A nanobody against a VapC family toxin

The target is a VapC family toxin from Actinomycetes, part of a type II toxin-antitoxin system. Its binding site combines helical surfaces with strand edges and adjoining loops. The binder is a nanobody of 119 residues. All structures and effects described here come from computational prediction and may not reflect real binding.

Target sequence: MTALVIEASVLVSLWLDLGDSPTISRRLEGTTLHAADHLFVEAVNVLRRRRNTGHLDRAAAETAFAGVTAAPIRRWPFALVSERMRELGPDVSTCDPAYVARAERLRAPLLTRDVKLSRVPGMRCDIEIC

Starting nanobody: QVQLQESGGGLVQSGGSLRLSCAASRNLSNFNLMGWYRQAPGNQRELVASITSDGRAPYVDSVKGRFTISRDIAENTVYLQMNSLNPEDTAVYYCKGQYAPGYGFSFYWGKGTQVTVSS

Backbone model:
Amino acid sequence: MTALVIEASVLVSLWLDLGDSPTISRRLEGTTLHAADHLFVEAVNVLRRRRNTGHLDRAAAETAFAGVTAAPIRRWPFALVSERMRELGPDVSTCDPAYVARAERLRAPLLTRDVKLSRVPGMRCDIEIC
Amino acid sequence: QVQLQESGGGLVQSGGSLRLSCAASRNLSNFNLMGWYRQAPGNQRELVASITSDGRAPYVDSVKGRFTISRDIAENTVYLQMNSLNPEDTAVYYCKGQYAPGYGFSFYWGKGTQVTVSS
């Protein structure tokens, strides 16, 4: 099985049925999913923001949160990658550096919405934009 | 391949009831979230109700008290009992499942079943 590191915003789009969700779902087939330790905090914040701006019904938010928390995703402690996270800081300002550091350590791709990451020098993992 | 097949749609008069079924081709215990969605002409597909493996079942406000989602593990089927139907419930109803048999996961949709509520 291939490892894949995935950000909360990408995962949440699956439960919100956004336009790219079928493509993302196909990409996940045959993979073992990994994420930063704080995945669920991030997921809650994304869902809360969409509800607070009137873009998400309450039942849809509850459904998405249940789906994210039930998904078999391996989460990794910050301490295992903290040195690399500090090195990445300025160049990885829009993506949590913990996800990048984890992907580098696993030698696995990072699936992200952050187009700017594909252009950052010194990355030690493949960046896949969705 | 994982397949979801809806049935039970049809034409019903306002105030009537229908029960939709969604049969899964894999063991239902490996789906950790199942849901019913609907799409009326000219509208986006919207959630109606979902059910988690732990039994929680959120409903959209427009169907609370009228619709009940349930599942039967032994029959590999998820149901949507729809009572007190009105013409605004007319739509194609789709089943969606989050399939996670041990590692990784994916989503699957059924092809949909038409529900038409006449006045």

Numbering is sequential along each chain and follows no antibody convention. At the start, the nanobody's CDR1 loop touches the target's Thr63 and Ala70, CDR2 lies along the helix bearing Ala59 and Thr63, and CDR3 reaches a hydrophobic patch that includes Leu14, Trp15 and Pro72. Below, replaced residues belong to the nanobody and their contact partners to the target. Each variant is built on the best design so far and compared with it, and only improvements are kept.

When Pro58 to Asn in CDR2 and Gly104 to Ser in CDR3 are introduced, predicted binding holds steady. Pro58 rests against Ala59 and Glu62, whereas Asn keeps the Ala59 contact and hydrogen-bonds to its backbone and to Thr63. Ser104, like Gly, only grazes Thr31 and Pro72. The added hydrogen bonds bring no evident gain here.

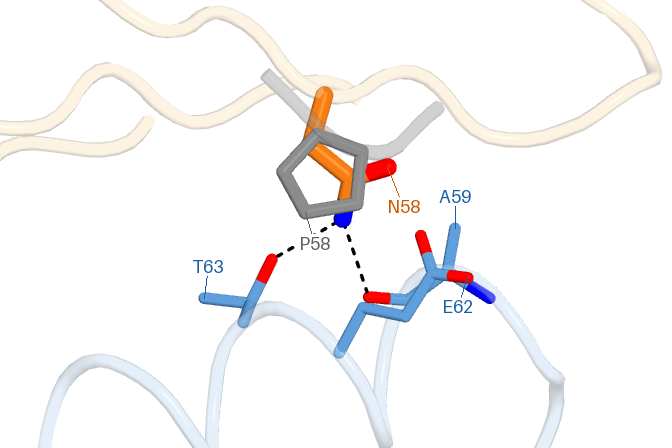
Pro58 to Asn beside the target's Ala59, Glu62 and Thr63, with the old side chain gray, the new one orange and target residues blue. Throughout, dashed lines are the polar contacts of just the one model drawn; the text counts only contacts that most of the models share.

With Gly104 to Ser and Phe105 to Met in CDR3, the binder is expected to bind just as tightly. Phe105 spans Leu11, Leu14, Trp15, Leu28, Leu33, Ala71 and Pro72. The slimmer Met retains Leu33, Ala71 and Pro72, while Ser104 meets Met1 and the nanobody's Leu33 reaches the target's Trp15. The aromatic ring seems dispensable.

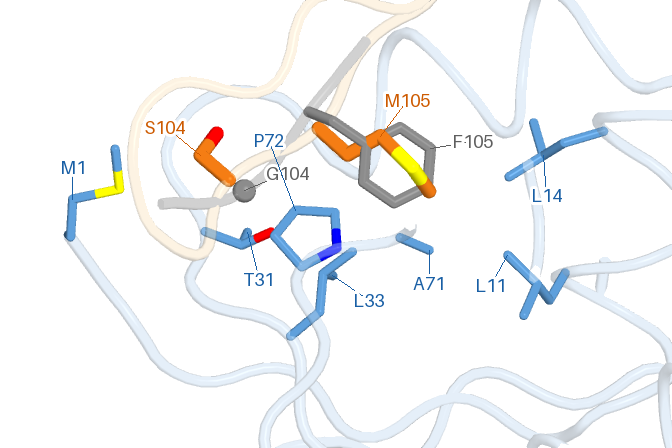
Phe105 to Met and Gly104 to Ser near the target's Met1, Leu33, Ala71 and Pro72.

Predicted affinity after Pro58 to Asn, Gly104 to Ser and Phe105 to Met together stands above that of the starting design. Asn58 again bonds to Ala59 and Thr63, Met105 again lies against Leu33, Ala71 and Pro72, and Ser104 makes only glancing contact. Neither earlier pair helped, so the benefit appears to need the combination, although the contacts do not show why. All three are carried forward.

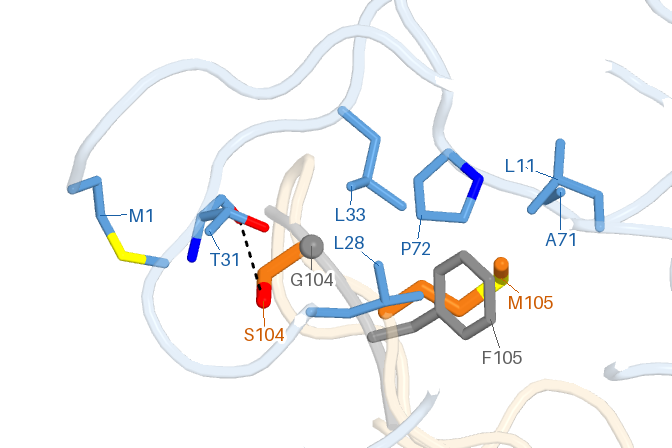
Phe105 to Met and Gly104 to Ser with the target's Leu11, Leu28, Thr31, Leu33 and Pro72.

After Leu33 to Tyr in CDR1 and Tyr103 to Glu in CDR3, computed affinity is reduced. Tyr33 keeps Thr63 and exchanges Ala66 for Trp15, and the neighboring nanobody residue, Asn32, loses Ala70. Tyr103 lies against Arg74 and shares a backbone hydrogen bond with the target's Leu33, but Glu keeps neither interaction. It forms no salt bridge with Arg74, despite the opposite charge. Either replacement could be responsible.

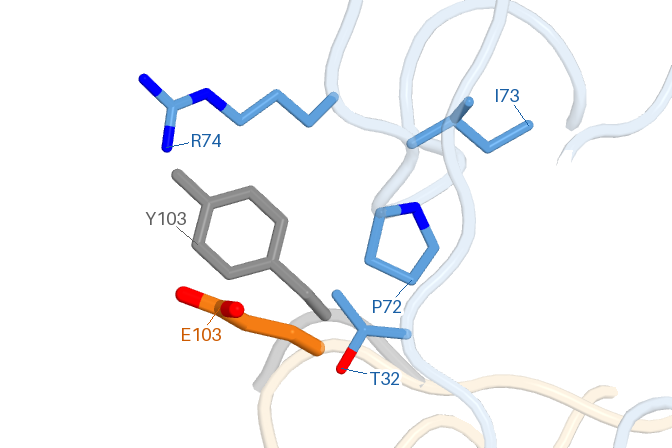
Tyr103 to Glu near the target's Thr32, Pro72, Ile73 and Arg74.

For Asn32 to Pro in CDR1 with Pro101 to Arg in CDR3, the predicted effect on binding is positive. Pro32 still sits against Ala70 but gives up the hydrogen bond from Asn to its backbone. Position 101 has no lasting target contact before or after, while the nanobody's Tyr103 gains Ile73. Moving a proline from one loop to another may favor a better-fitting shape, but the two effects cannot be separated. Both replacements are kept.

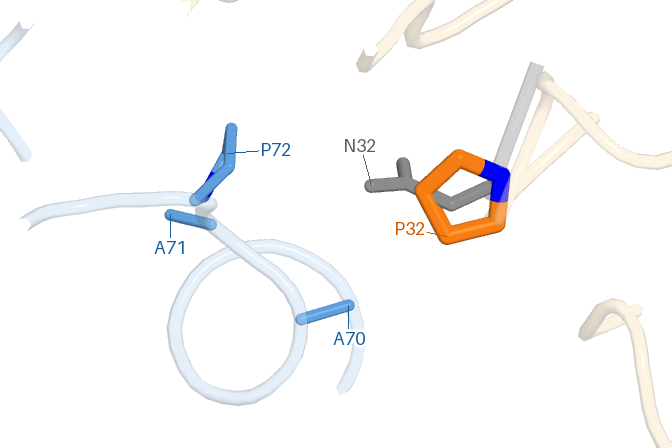
Asn32 to Pro beside the target's Ala70, Ala71 and Pro72.

In silico, Tyr103 to Gln with Met105 to Gly should lower affinity. Gln loses the backbone bond to Leu33 and the packing against Ile73 and Arg74. Gly, having no side chain, abandons Leu33, Ala71 and Pro72, and the nanobody's Ser104 loses a hydrogen bond to the Thr31 backbone. The tip of CDR3 appears to loosen its hold on the strands.

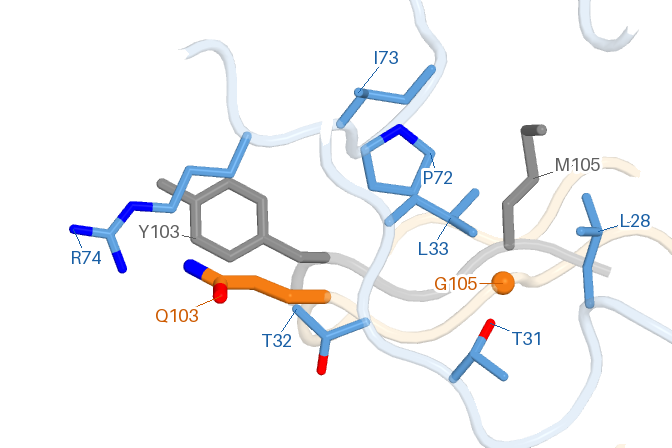
Tyr103 to Gln and Met105 to Gly near the target's Leu33, Pro72, Ile73 and Arg74.

When Pro32 to Met, Tyr59 to Ser in CDR2 and Ser106 to Gly in CDR3 are introduced, modelled binding declines. Met32 preserves the Ala70 contact, and position 106 has only faint contacts to lose. The clearer disturbance is in CDR2, where Ser59 lacks the backbone bond that Tyr makes to Arg58 and the nanobody's Asn58 lets go of Thr63. The nanobody's Asp61 also approaches the target's Asp57, a potentially repulsive pairing.

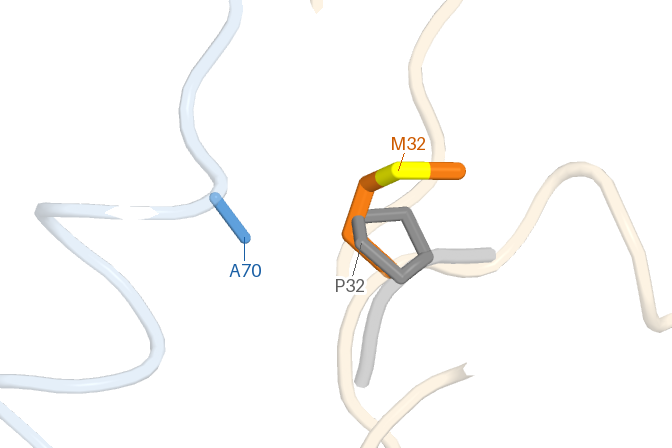
Pro32 to Met beside the target's Ala70.

With Ser104 to Tyr, the binder is predicted to bind about as tightly as before. The hydrogen bond to the Thr31 backbone gives way to packing against Met1 and Glu29. The position evidently has room for a large ring, whose contacts may offset the lost bond.

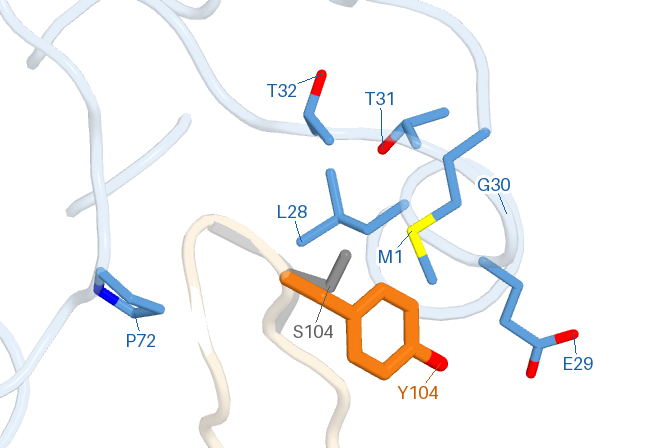
Ser104 to Tyr near the target's Met1, Glu29 and Thr31.

Computed affinity after Lys96 to Arg in CDR3 stands above that of the best design so far. Both side chains hydrogen-bond to the Leu14 backbone, but the longer Arg, with its branched guanidinium group, also bonds to Ser21. Elsewhere the nanobody's Leu33 gains Trp15 and its Tyr37 gains Leu18. Arg may therefore seat this whole face more closely, and it is carried forward.

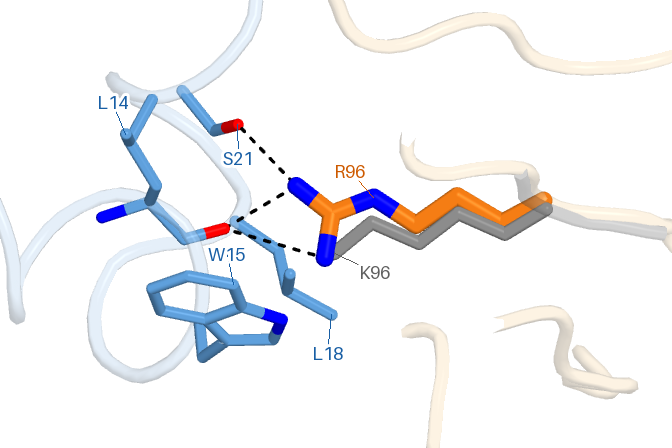
Lys96 to Arg among the target's Leu14, Trp15, Leu18 and Ser21.

After Tyr103 to Pro and Ser104 to Asn, predicted affinity is reduced. Pro retains Thr32 but loses Ile73, Arg74 and the backbone bond to Leu33, plausibly because it is small and constrains the chain. Asn104 trades the Thr31 bond for contact with Met1. Farther away, the nanobody's Asn58 loses its bonds to Arg58 and Thr63, suggesting a wider shift.

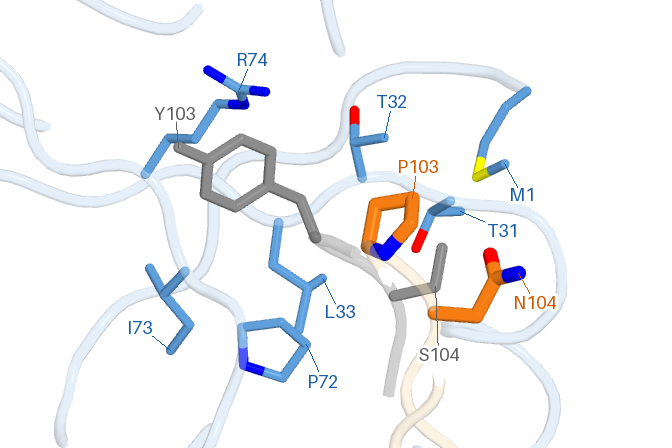
Tyr103 to Pro and Ser104 to Asn near the target's Thr31, Thr32, Leu33 and Arg74.

For Asn58 to Lys, Gln98 to Gly in CDR3 and Met105 to Ala, the predicted effect is strongly negative. Lys58 forms a salt bridge with Glu62 but surrenders the bonds to Arg58, Ala59 and Thr63, and the nanobody's Asp61 loses its salt bridge to Arg58. Gly98 gives up packing on Trp15 and Gly67, along with a bond to the Gly67 backbone. Ala105 reaches only Pro72. Weakening several regions at once probably accounts for the size of the loss.

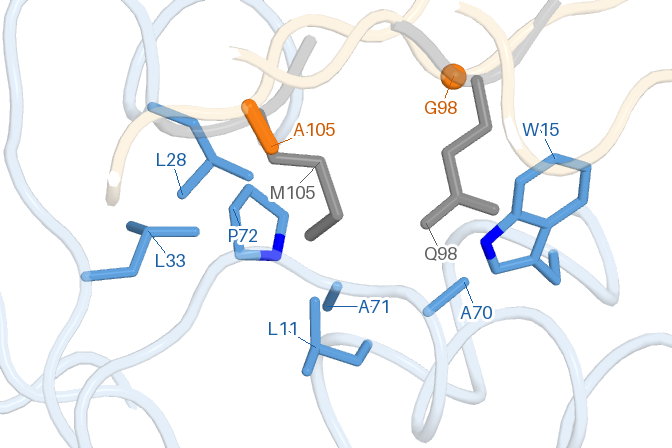
Met105 to Ala and Gln98 to Gly near the target's Trp15, Leu33, Ala71 and Pro72.

In silico, Phe107 to His in CDR3 should leave affinity much the same. The more polar ring still lies against Leu14 and Trp15, and the backbone bond to Ser25 survives, although packing on Ser25 does not. The nanobody's Arg96 loses its bond to Ser21, perhaps offset by new bonds from its Ser106 to Ser25 and its Tyr108 to Glu29.

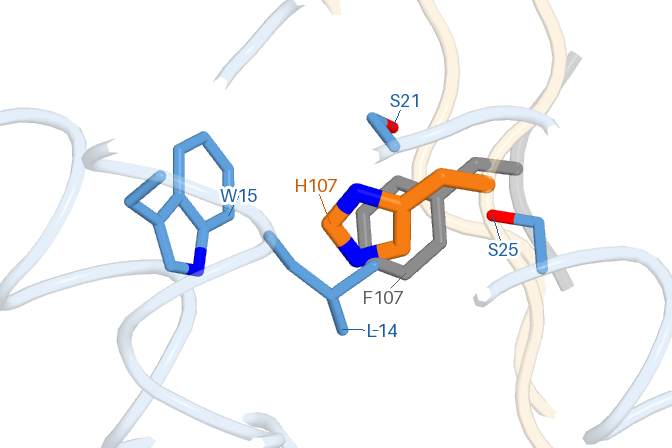
Phe107 to His beside the target's Leu14, Trp15, Ser21 and Ser25.

When Phe107 to Ile is introduced, predicted binding holds steady. Ile loses Trp15 but keeps Leu14 and both the packing and the backbone bond at Ser25, so a ring seems unnecessary. The bond to Ser21 passes from the nanobody's Arg96 to its Trp109, which suggests that Arg96 need not supply it.

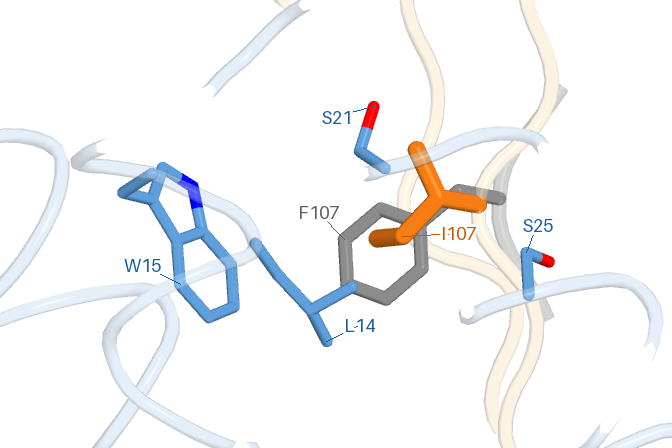
Phe107 to Ile beside the target's Leu14, Trp15, Ser21 and Ser25.

With Pro32 to Lys, Arg96 to Lys and Met105 to Ala, the binder is expected to bind less tightly. Lys32 only brushes Ala70, Lys96 holds Leu14 and touches Trp15 but misses Ser21, and Ala105 loses Leu33 and Ala71. Reversing the favorable replacement at 96 probably contributes, as may the thinner packing at the other two positions.

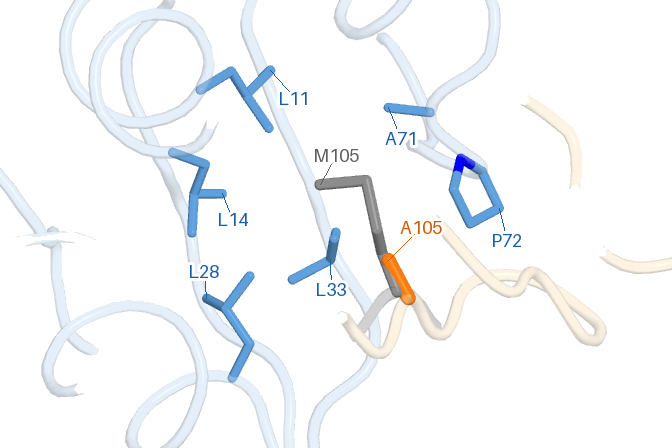
Met105 to Ala near the target's Leu33, Ala71 and Pro72.

Modelled affinity after Asn58 to Phe and Ser104 to Gly stands below that of the best design so far. Phe covers Ala59 and Glu62 but cannot reproduce the hydrogen bonds of Asn, and the nanobody's Tyr59 loses its bond to Arg58. Gly104 forfeits the Thr31 bond. Since Tyr104 did without that bond, the disrupted CDR2 network is the likelier cause, though this remains an inference.

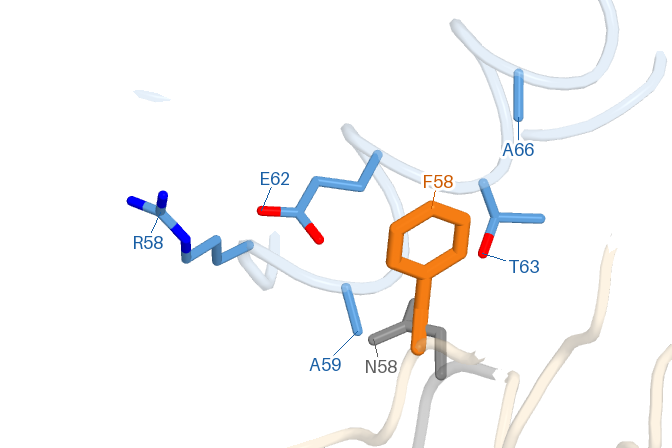
Asn58 to Phe beside the target's Arg58, Ala59, Glu62 and Thr63.

After Arg96 to Gln, Tyr103 to Val and Ser104 to Lys, computed affinity is reduced. The shorter, neutral Gln bonds to neither Leu14 nor Ser21. Val103 touches Met1 and Thr32 but loses Ile73, Arg74 and the backbone bond to Leu33, while Lys104 leaves Thr31 for Met1. CDR3 thus appears to slacken against both helix and strand.

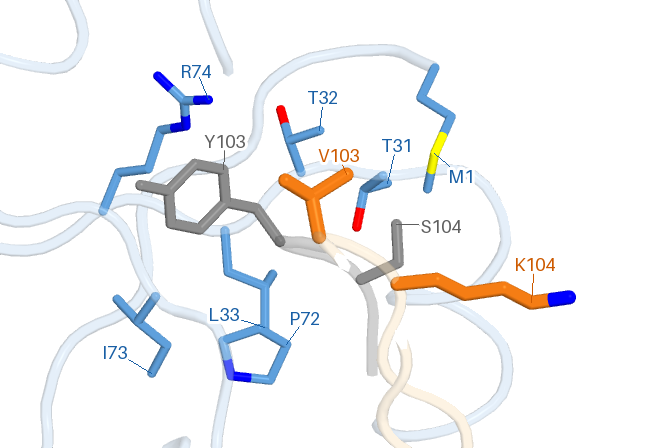
Tyr103 to Val and Ser104 to Lys near the target's Met1, Thr31, Leu33 and Arg74.

For Ser104 to Thr, the predicted effect is neutral. Although Thr retains a hydroxyl group, it rests against Met1 instead of bonding to the Thr31 backbone. As with Tyr, the exchange has no evident cost.

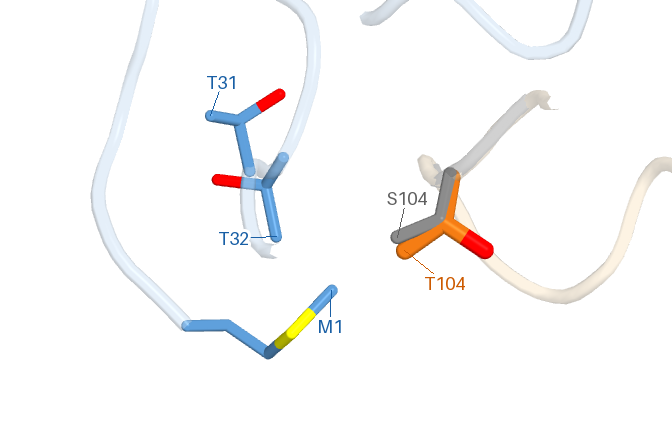
Ser104 to Thr beside the target's Met1, Thr31 and Thr32.

The best design overall carries Pro32, Asn58, Arg96, Arg101, Ser104 and Met105. It is predicted to bind far better than the starting nanobody, with a confidently modelled interface.

Final nanobody: QVQLQESGGGLVQSGGSLRLSCAASRNLSNFPLMGWYRQAPGNQRELVASITSDGRANYVDSVKGRFTISRDIAENTVYLQMNSLNPEDTAVYYCRGQYARGYSMSFYWGKGTQVTVSS

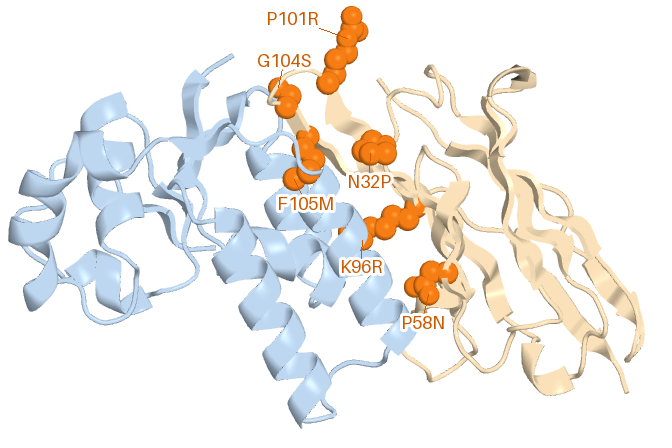
The final complex, with the target pale blue, the binder pale orange and side chains that differ from the start as orange spheres.

The predictions favor a binder that holds the helices and strands together. On the CDR2 side they favor a small polar residue, Asn58, bonding to the target's Arg58, Ala59 and Thr63, supported by the binder's Ser50, Tyr59 and Asp61. In CDR3 they favor Arg96 against the Leu14 backbone, Gln98 between Trp15 and Gly67, Tyr103 along the strand edge at Leu33 and Arg74, and a sizeable hydrophobic side chain, here Met105, over Leu33, Ala71 and Pro72. Pro32 suits the contact with Ala70, though its benefit is inseparable from that of Arg101. Position 104 accepts Ser, Thr or Tyr, and position 107 accepts Phe, His or Ile, each retaining Leu14 and the backbone bond to Ser25.

The predictions disfavor replacing Tyr103, shrinking position 105 to Ala or Gly, placing Lys or Phe at 58, and bringing the binder's Asp61 near the target's Asp57. These warnings all come from variants with several replacements, so they are less certain than the preference for Arg over Lys at 96, which rests on that change alone.